Designing a minibinder against a Stackebrandtia alpha/beta hydrolase

The target was an alpha/beta hydrolase from Stackebrandtia, possibly a single domain of the full protein.

Target sequence: MSMRRIVSIPGMNFGPHQPLLFLVRLAAKARNLPCDALTWEDDPASPGGSDELCSGWVNDRVGTRLAELPDEPVLLAGKSLGSYASVIAAERDLPAIWFTPLLGSSIITAALAKASAPMLLIGGTGDSTWDSDVARRLSPHVLEIPDADHGLVVPDRPLADYGATLGRVGTAVEDFLDRLS

The binder was a 65-residue miniprotein built mainly from two helices.

Starting sequence: SREEEEFLEWARLLAEVLAEYRERRANGDGAGDEEDLRVMRFLERLLREWKKDYRKDGRFSEAEV

Here is the predicted structure of the unmutated complex.
């Protein structure tokens, strides 16, 4: 294992406290791995409306944060908008975890297709931004939650189902990190 | 703030999910099911650490305890 640090990249309306990215912080803590969690809350600029503008916005910020960190192996974990960081992951051969990646983006799918480092893709079949066939062509490591939406919630189901979903996600994250160790 | 509102909504949801798992175990539903126990322990740790992070941040109200 060469990974020394995790950097998490949130979605537009989700900070580092959202349950999915927080699962990564917990898994890192259990493994004595530093986790640098980005947030957009204090950023006065918002991403643009196009694929290109979102990619530039996210990757400028991720690139800046990575330049401030020790020159050590990093795993990137991104949620939704944060999956634009797949561009940097592909360029720098970084392993990654992508929660509900925006698979309708040609920039993101091209970056994921170029990636040579292992990546875990997690998504719901009820999420319009997710494409099962695309995800499985891009990575052998896919966790798919049937009928789950962009928050990985299955509508109109008992609350215990969400607990089971978070447990499955947490297990997949821990297993993936252990495989890289 | 928007992040605070989303945090509180998620904290409430997770607390409700955990309460449902605790109720299932108290009623004997799934008693001895190691997967349910692992999920419950995982959720307890998640919610505990999440509340600590929330309080440490100082920007959030204490209403969700």

The site comprised two helical stretches of the target, Pro19 to Ala30 and Leu159 to Asp175, together with nearby loop residues including His17, Gln18, Thr39 and Glu41. All structures and binding outcomes described here were predicted computationally, and none was measured by experiment. Each trial placed mutations in the running best, initially the starting design, and was compared with it.

Trial 1. The binder received p.Glu20Leu in its first helix and p.Trp50Thr in its second. The starting design had no reliable placement on the target, so neither original residue had known partners. The pair was disfavored by the calculation and dropped. The variant also lacked a dependable pose, leaving no contacts to explain the result or separate the two mutations.

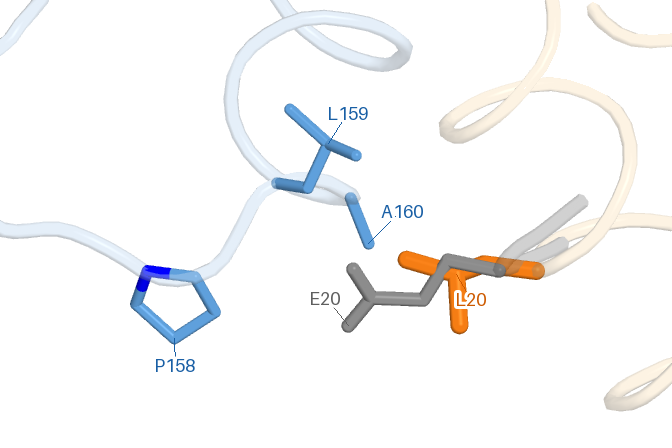
Close-up of p.Glu20Leu near target Pro158, Leu159 and Ala160, with the old side chain in gray, the new one in orange and target residues in blue. Only one of the repeated predictions is pictured each time, with dashes for its possible hydrogen bonds; the text counts only contacts that most of the models share.

Trial 2. The mutations p.Leu14Lys and p.Glu16Gln added a positive charge to the first helix and removed a negative one, again at positions without established contacts. This variant scored below the starting design, which remained the running best. Its placement was still uncertain, so the structure offered no reason.

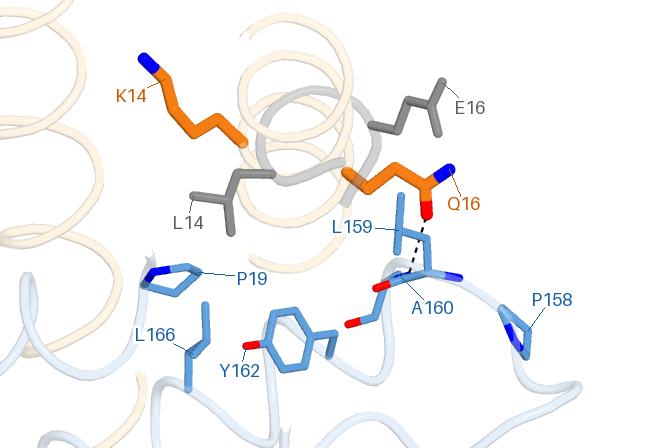
The mutations p.Leu14Lys and p.Glu16Gln with target Pro19, Leu159, Tyr162 and Leu166.

Trial 3. On its own, p.Trp50Tyr exchanged one aromatic side chain, whose partners were unknown, for another. Predicted affinity was higher, and the variant became the running best. The binder now had a credible pose, in which Tyr50 lay against target His17 and Phe22 and hydrogen-bonded to the His17 backbone. Tyrosine probably suited this spot because it combines a flat packing surface with a hydroxyl able to reach the main chain.

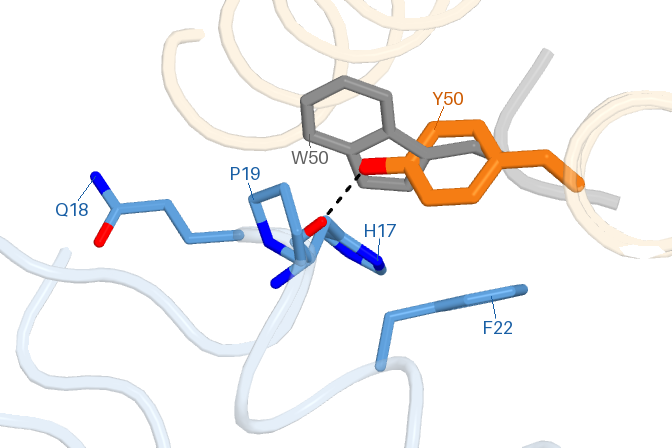
The mutation p.Trp50Tyr beside target His17, Gln18, Pro19 and Phe22.

Trial 4. Binder Glu20, which rested against target Leu159 and Ala160, was changed by p.Glu20Pro. The variant was predicted to bind far more weakly and was discarded. No reliable pose remained. Proline lacks the backbone amide hydrogen that a helix needs, so it may have distorted the first helix where it met the target.

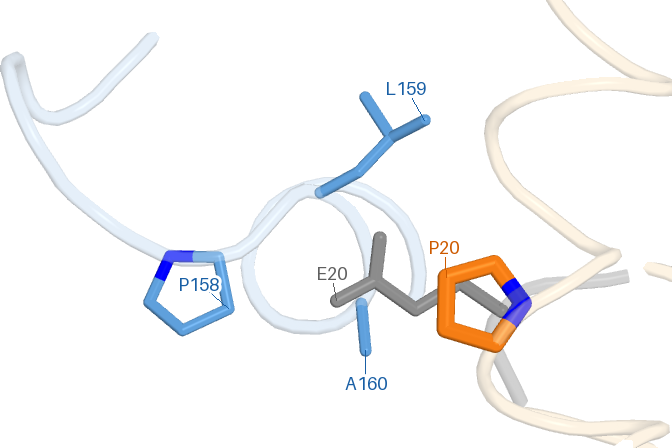
The p.Glu20Pro variant overlaid on the earlier design's pose, with target Pro158, Leu159 and Ala160.

Trial 5. In the second helix, p.Leu43Ser replaced a leucine that touched target Gly163. The calculation disfavored the change, and leucine stayed. The variant could not be placed with confidence. A glycine leaves the surface of its helix open to close packing, and serine was probably too short and polar to cover it.

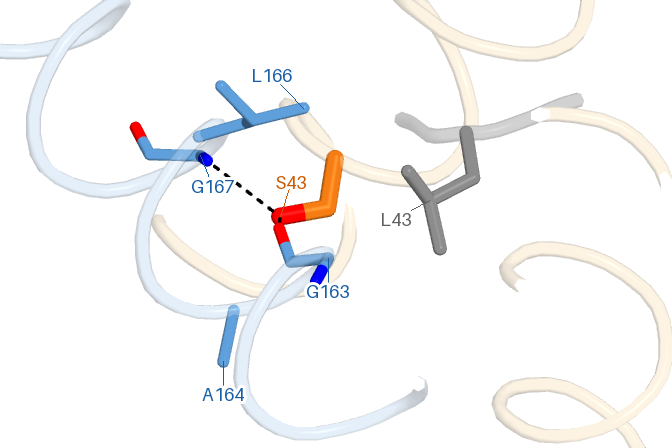
The mutation p.Leu43Ser near target Gly163, Ala164, Leu166 and Gly167.

Trial 6. The neighboring binder residue, Phe42, sat against target Leu23, Leu166 and Gly167 and was altered by p.Phe42Asn. This was predicted to be very harmful and was not kept. The defined pose disappeared. The ring had bridged both helical stretches of the site, a hydrophobic span that a small amide presumably could not fill.

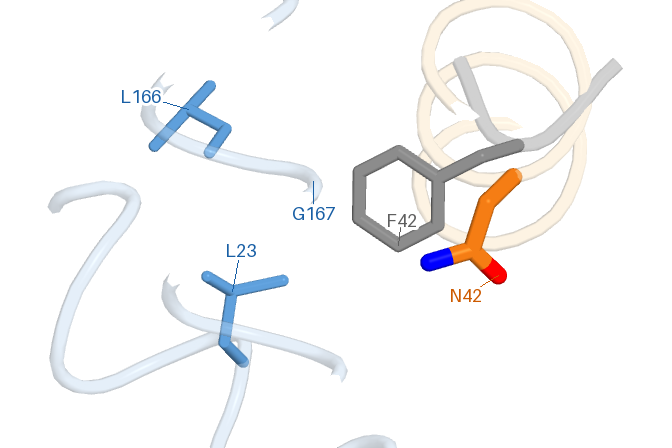
The p.Phe42Asn variant superimposed on the earlier design's pose, with target Leu23, Leu166 and Gly167.

Trial 7. With p.Val39Thr, a valine contacting target Ala164 had a methyl group exchanged for a hydroxyl. The variant scored above the running best and replaced it. Thr39 only grazed target Gly163, Ala164 and Gly167, while binder Tyr21 gained contact with Ala164. A small, more polar residue may have let the helices settle differently, although its own light contacts did not explain the gain.

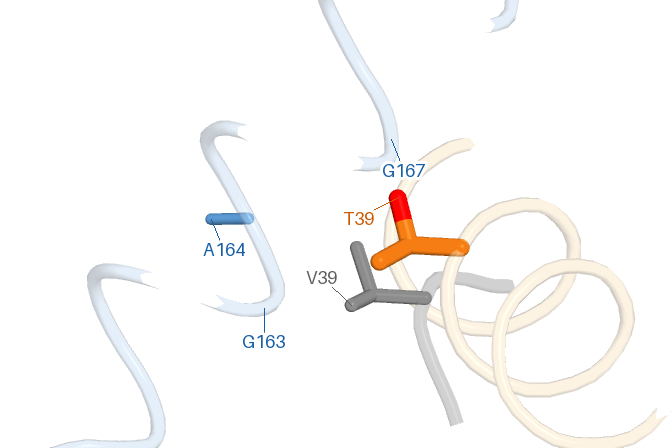
The mutation p.Val39Thr facing target Gly163, Ala164 and Gly167.

Trial 8. The mutations p.Leu46Glu and p.Tyr50Lys were made together. Binder Leu46 had nestled among target Phe22, Leu23 and Leu26, and Tyr50 had held its contacts with Phe22 and His17, including the backbone hydrogen bond. Predicted affinity was much lower, so both were rejected. The model no longer settled on a pose. Charges on a largely nonpolar patch are costly to strip of water, a plausible cause, but neither mutation was tested alone.

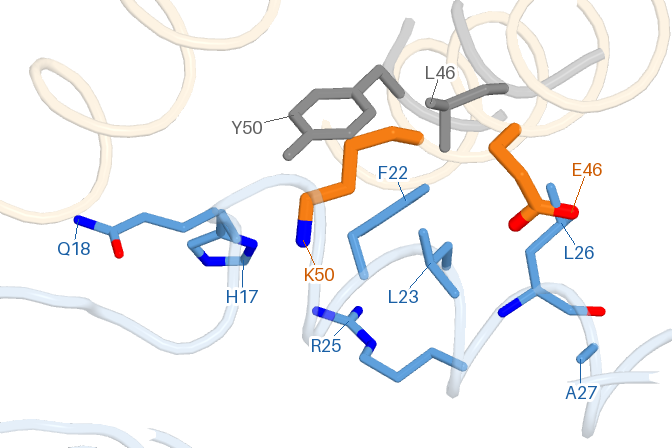
The variant with p.Leu46Glu and p.Tyr50Lys laid onto the earlier design's pose, with target His17, Phe22, Leu23 and Leu26.

Trial 9. Binder Trp10, lying against target Gln18 and Pro19, was replaced through p.Trp10Asn. The mutation was predicted to be helpful and was carried forward. Asn10 still touched Pro19, and binder Arg38 gained salt bridges to target Glu174 and Asp175. Binder Glu3, however, lost a backbone hydrogen bond to target Glu41, and binder Glu6 came close to that same acid. Removing the bulky ring may have allowed a shift whose benefits outweighed these costs.

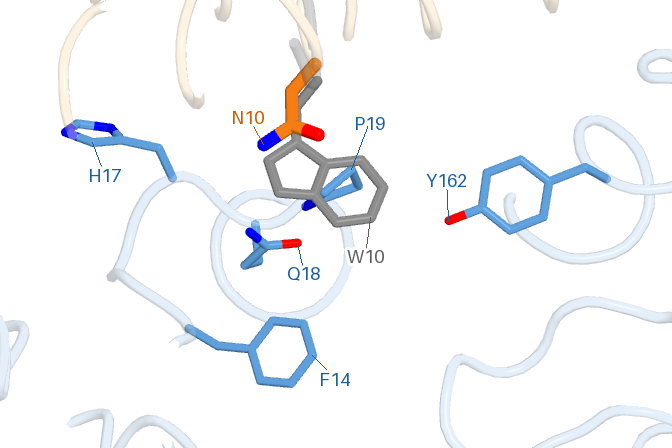
The mutation p.Trp10Asn beside target His17, Gln18, Pro19 and Tyr162.

Trial 10. Binder Thr39, by now resting on target Gly167, was enlarged by p.Thr39Ile. The variant was predicted to bind more weakly, and threonine was retained. Ile39 reached both Ala164 and Gly167, but binder Val17 lost target Tyr162 and binder Tyr21 lost target Gly163. Binder Lys52 also approached the like-charged target Lys29, while Glu6 moved away from target Glu41. The extra bulk may have pushed the first helix off its partners.

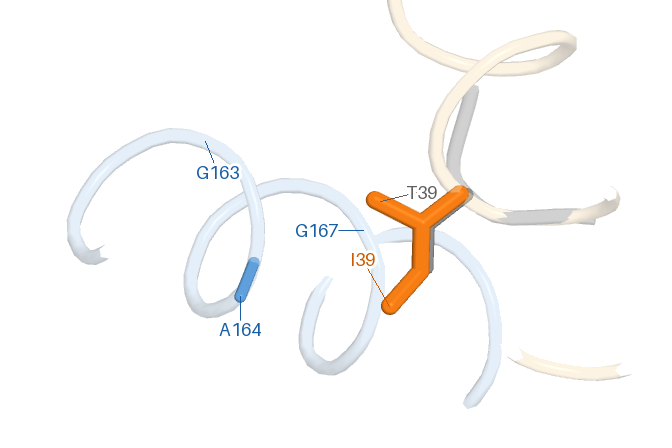
The mutation p.Thr39Ile with target Gly163, Ala164 and Gly167.

Trial 11. The mutation p.Leu14Arg put a long, charged side chain where binder Leu14 had touched target Pro19. It was strongly disfavored by the calculation and set aside. Arg14 hydrogen-bonded to the target His17 backbone, but binder Phe7 lost contact with His17, and binder Glu6 lost its hydrogen bond to Gln18 along with its unfavorable closeness to Glu41. The new bond apparently could not pay for a charge in nonpolar surroundings and the disturbance nearby.

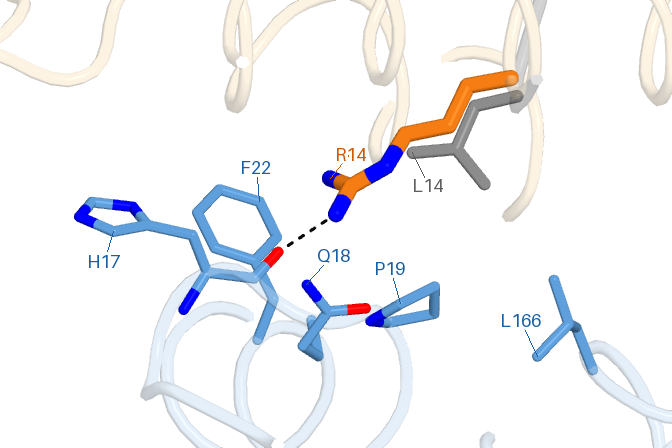
The mutation p.Leu14Arg among target His17, Gln18, Pro19, Phe22 and Leu166.

Trial 12. Next came p.Tyr21Ser with p.Arg24Trp. Binder Tyr21 had covered target Ala160, Gly163 and Ala164, while Arg24 had touched Ala160 and formed a salt bridge with Asp161. The pair scored far below the running best and was abandoned. No trustworthy pose was found. Losing the aromatic cover, the charge pair or both could have been responsible.

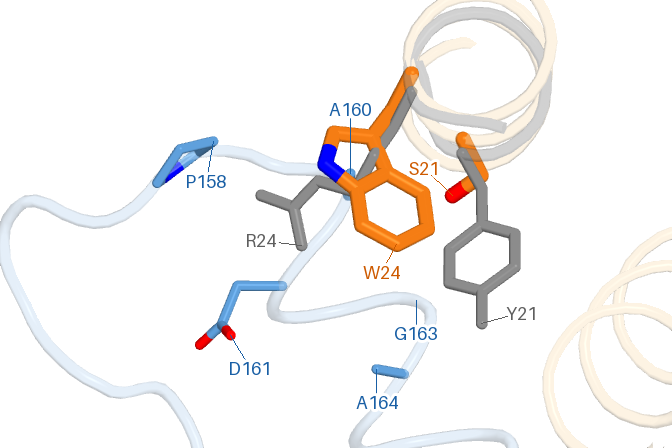
The mutations p.Tyr21Ser and p.Arg24Trp with target Ala160, Asp161, Gly163 and Ala164.

Trial 13. The mutation p.Thr39Gln offered a longer polar side chain in place of the threonine on target Gly167. Predicted affinity was lower, and the running best stood. Gln39 kept that contact, binder Phe42 gained target Leu26, and Glu6 again left target Glu41. However, binder Arg38 lost its salt bridge to Glu174, and Lys52 neared target Lys29. Both isoleucine and glutamine had now scored below threonine, suggesting that space here was limited whatever the polarity.

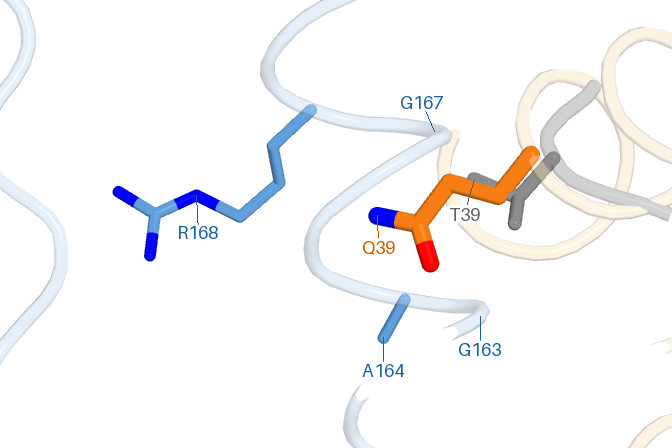
The mutation p.Thr39Gln near target Gly163, Ala164, Gly167 and Arg168.

Trial 14. The first helix received p.Arg2Tyr and p.Glu16Phe. Binder Arg2 had formed a salt bridge with target Glu41, whereas Glu16 had only brushed Leu159. Together the mutations were predicted to be very harmful, and neither was kept. Tyr2 lay against Glu41 without a charge to pair with it, and Phe16 made as little contact as its predecessor. Lys52 and Glu6 shifted as in the previous trial. The lost salt bridge was a plausible cause, though it was not isolated.

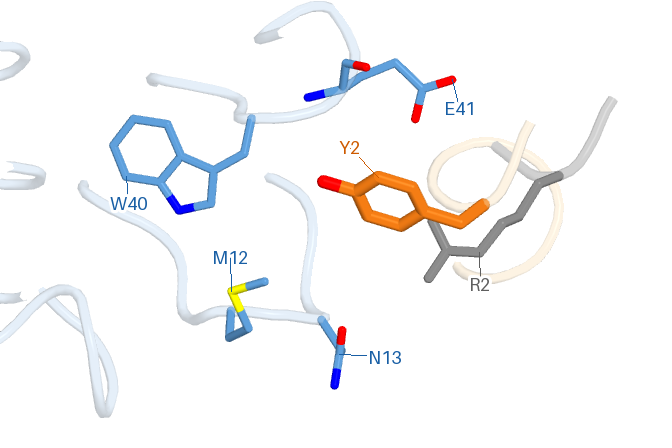
The mutation p.Arg2Tyr beside target Met12, Asn13, Trp40 and Glu41.

Trial 15. Here p.Phe7Ala shortened a binder residue touching target His17, and p.Glu62Pro changed a loop residue with no lasting target contact. The calculation favored the pair, which entered the running best. Ala7 still touched His17, and Pro62 had no steady partner. Binder Ser1 and the Arg2 backbone gained hydrogen bonds to target Glu41, binder Glu3 gained one to target Thr39, and Glu6 was no longer near Glu41. The smaller side chain may have let the start of the helix approach more closely, but a contribution from the proline could not be excluded.

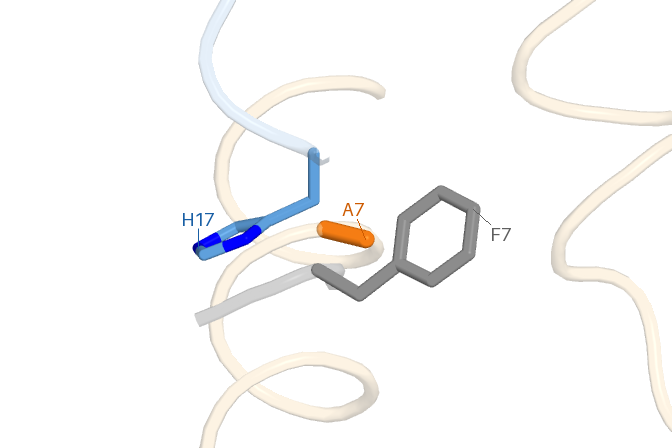
The mutation p.Phe7Ala next to target His17.

Trial 16. Binder Leu14, now only skimming target Leu166, was exchanged by p.Leu14Met. The mutation was predicted to be harmless but brought no clear gain, so leucine stayed. Met14 contacted both Pro19 and Leu166, and binder Asp53 gained a hydrogen bond to His17. Meanwhile, hydrogen bonds from binder Arg2 to Glu41, Glu6 to His17 and Asn10 to Gln18 were lost. Gains and losses seemed to cancel.

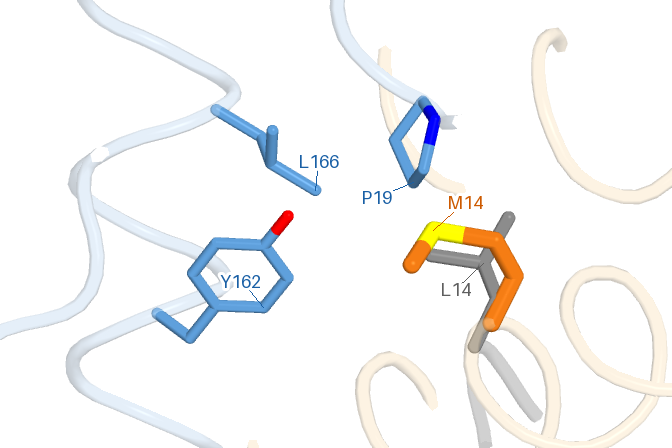
The mutation p.Leu14Met with target Pro19, Tyr162 and Leu166.

The best design overall was the one from trial 15, carrying p.Phe7Ala, p.Trp10Asn, p.Val39Thr, p.Trp50Tyr and p.Glu62Pro. It scored far above the starting design, and its interface was predicted with confidence.

Final sequence: SREEEEALENARLLAEVLAEYRERRANGDGAGDEEDLRTMRFLERLLREYKKDYRKDGRFSPAEV

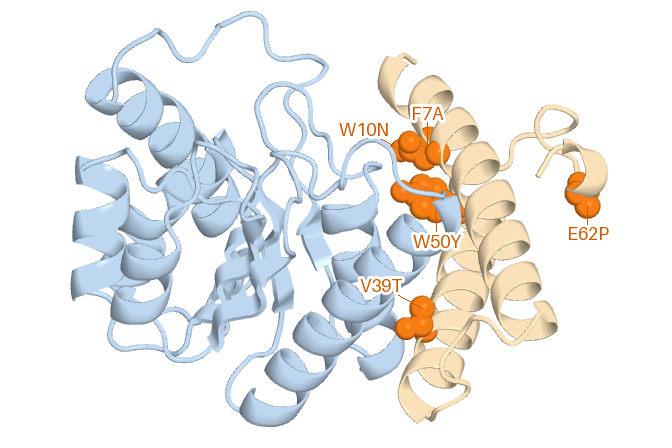
The final complex, with the target in pale blue, the binder in pale orange and side chains differing from the start as orange spheres.

The predictions favored a hydrophobic center, with binder Phe42, Leu43 and Leu46 covering target Phe22, Leu23, Leu26, Gly163 and Leu166. Beside it, tyrosine at binder position 50 supplied both packing and a hydrogen bond to the target His17 backbone. On the first helix, Val17, Glu20 and Tyr21 met the target stretch from Leu159 to Ala164, and position 14 accepted leucine or methionine.

Small residues were favored at binder positions 39 (threonine) and 10 (asparagine), and probably at 7, where alanine was tested only in a pair. Around the rim, the final model matched opposite charges: binder Arg24 with target Asp161, Arg38 with Glu174 and Asp175, Arg45 with Glu174, Glu49 with Lys29, and Asp53 with Arg25. None of these charged binder residues was mutated alone.

The calculations argued against small polar residues at binder positions 42 and 43, proline at 20, arginine at 14 and larger side chains at 39. With less certainty, because the mutations came in pairs, they also disfavored charges at 46 and 50 and the replacement of Arg2, Tyr21 or Arg24.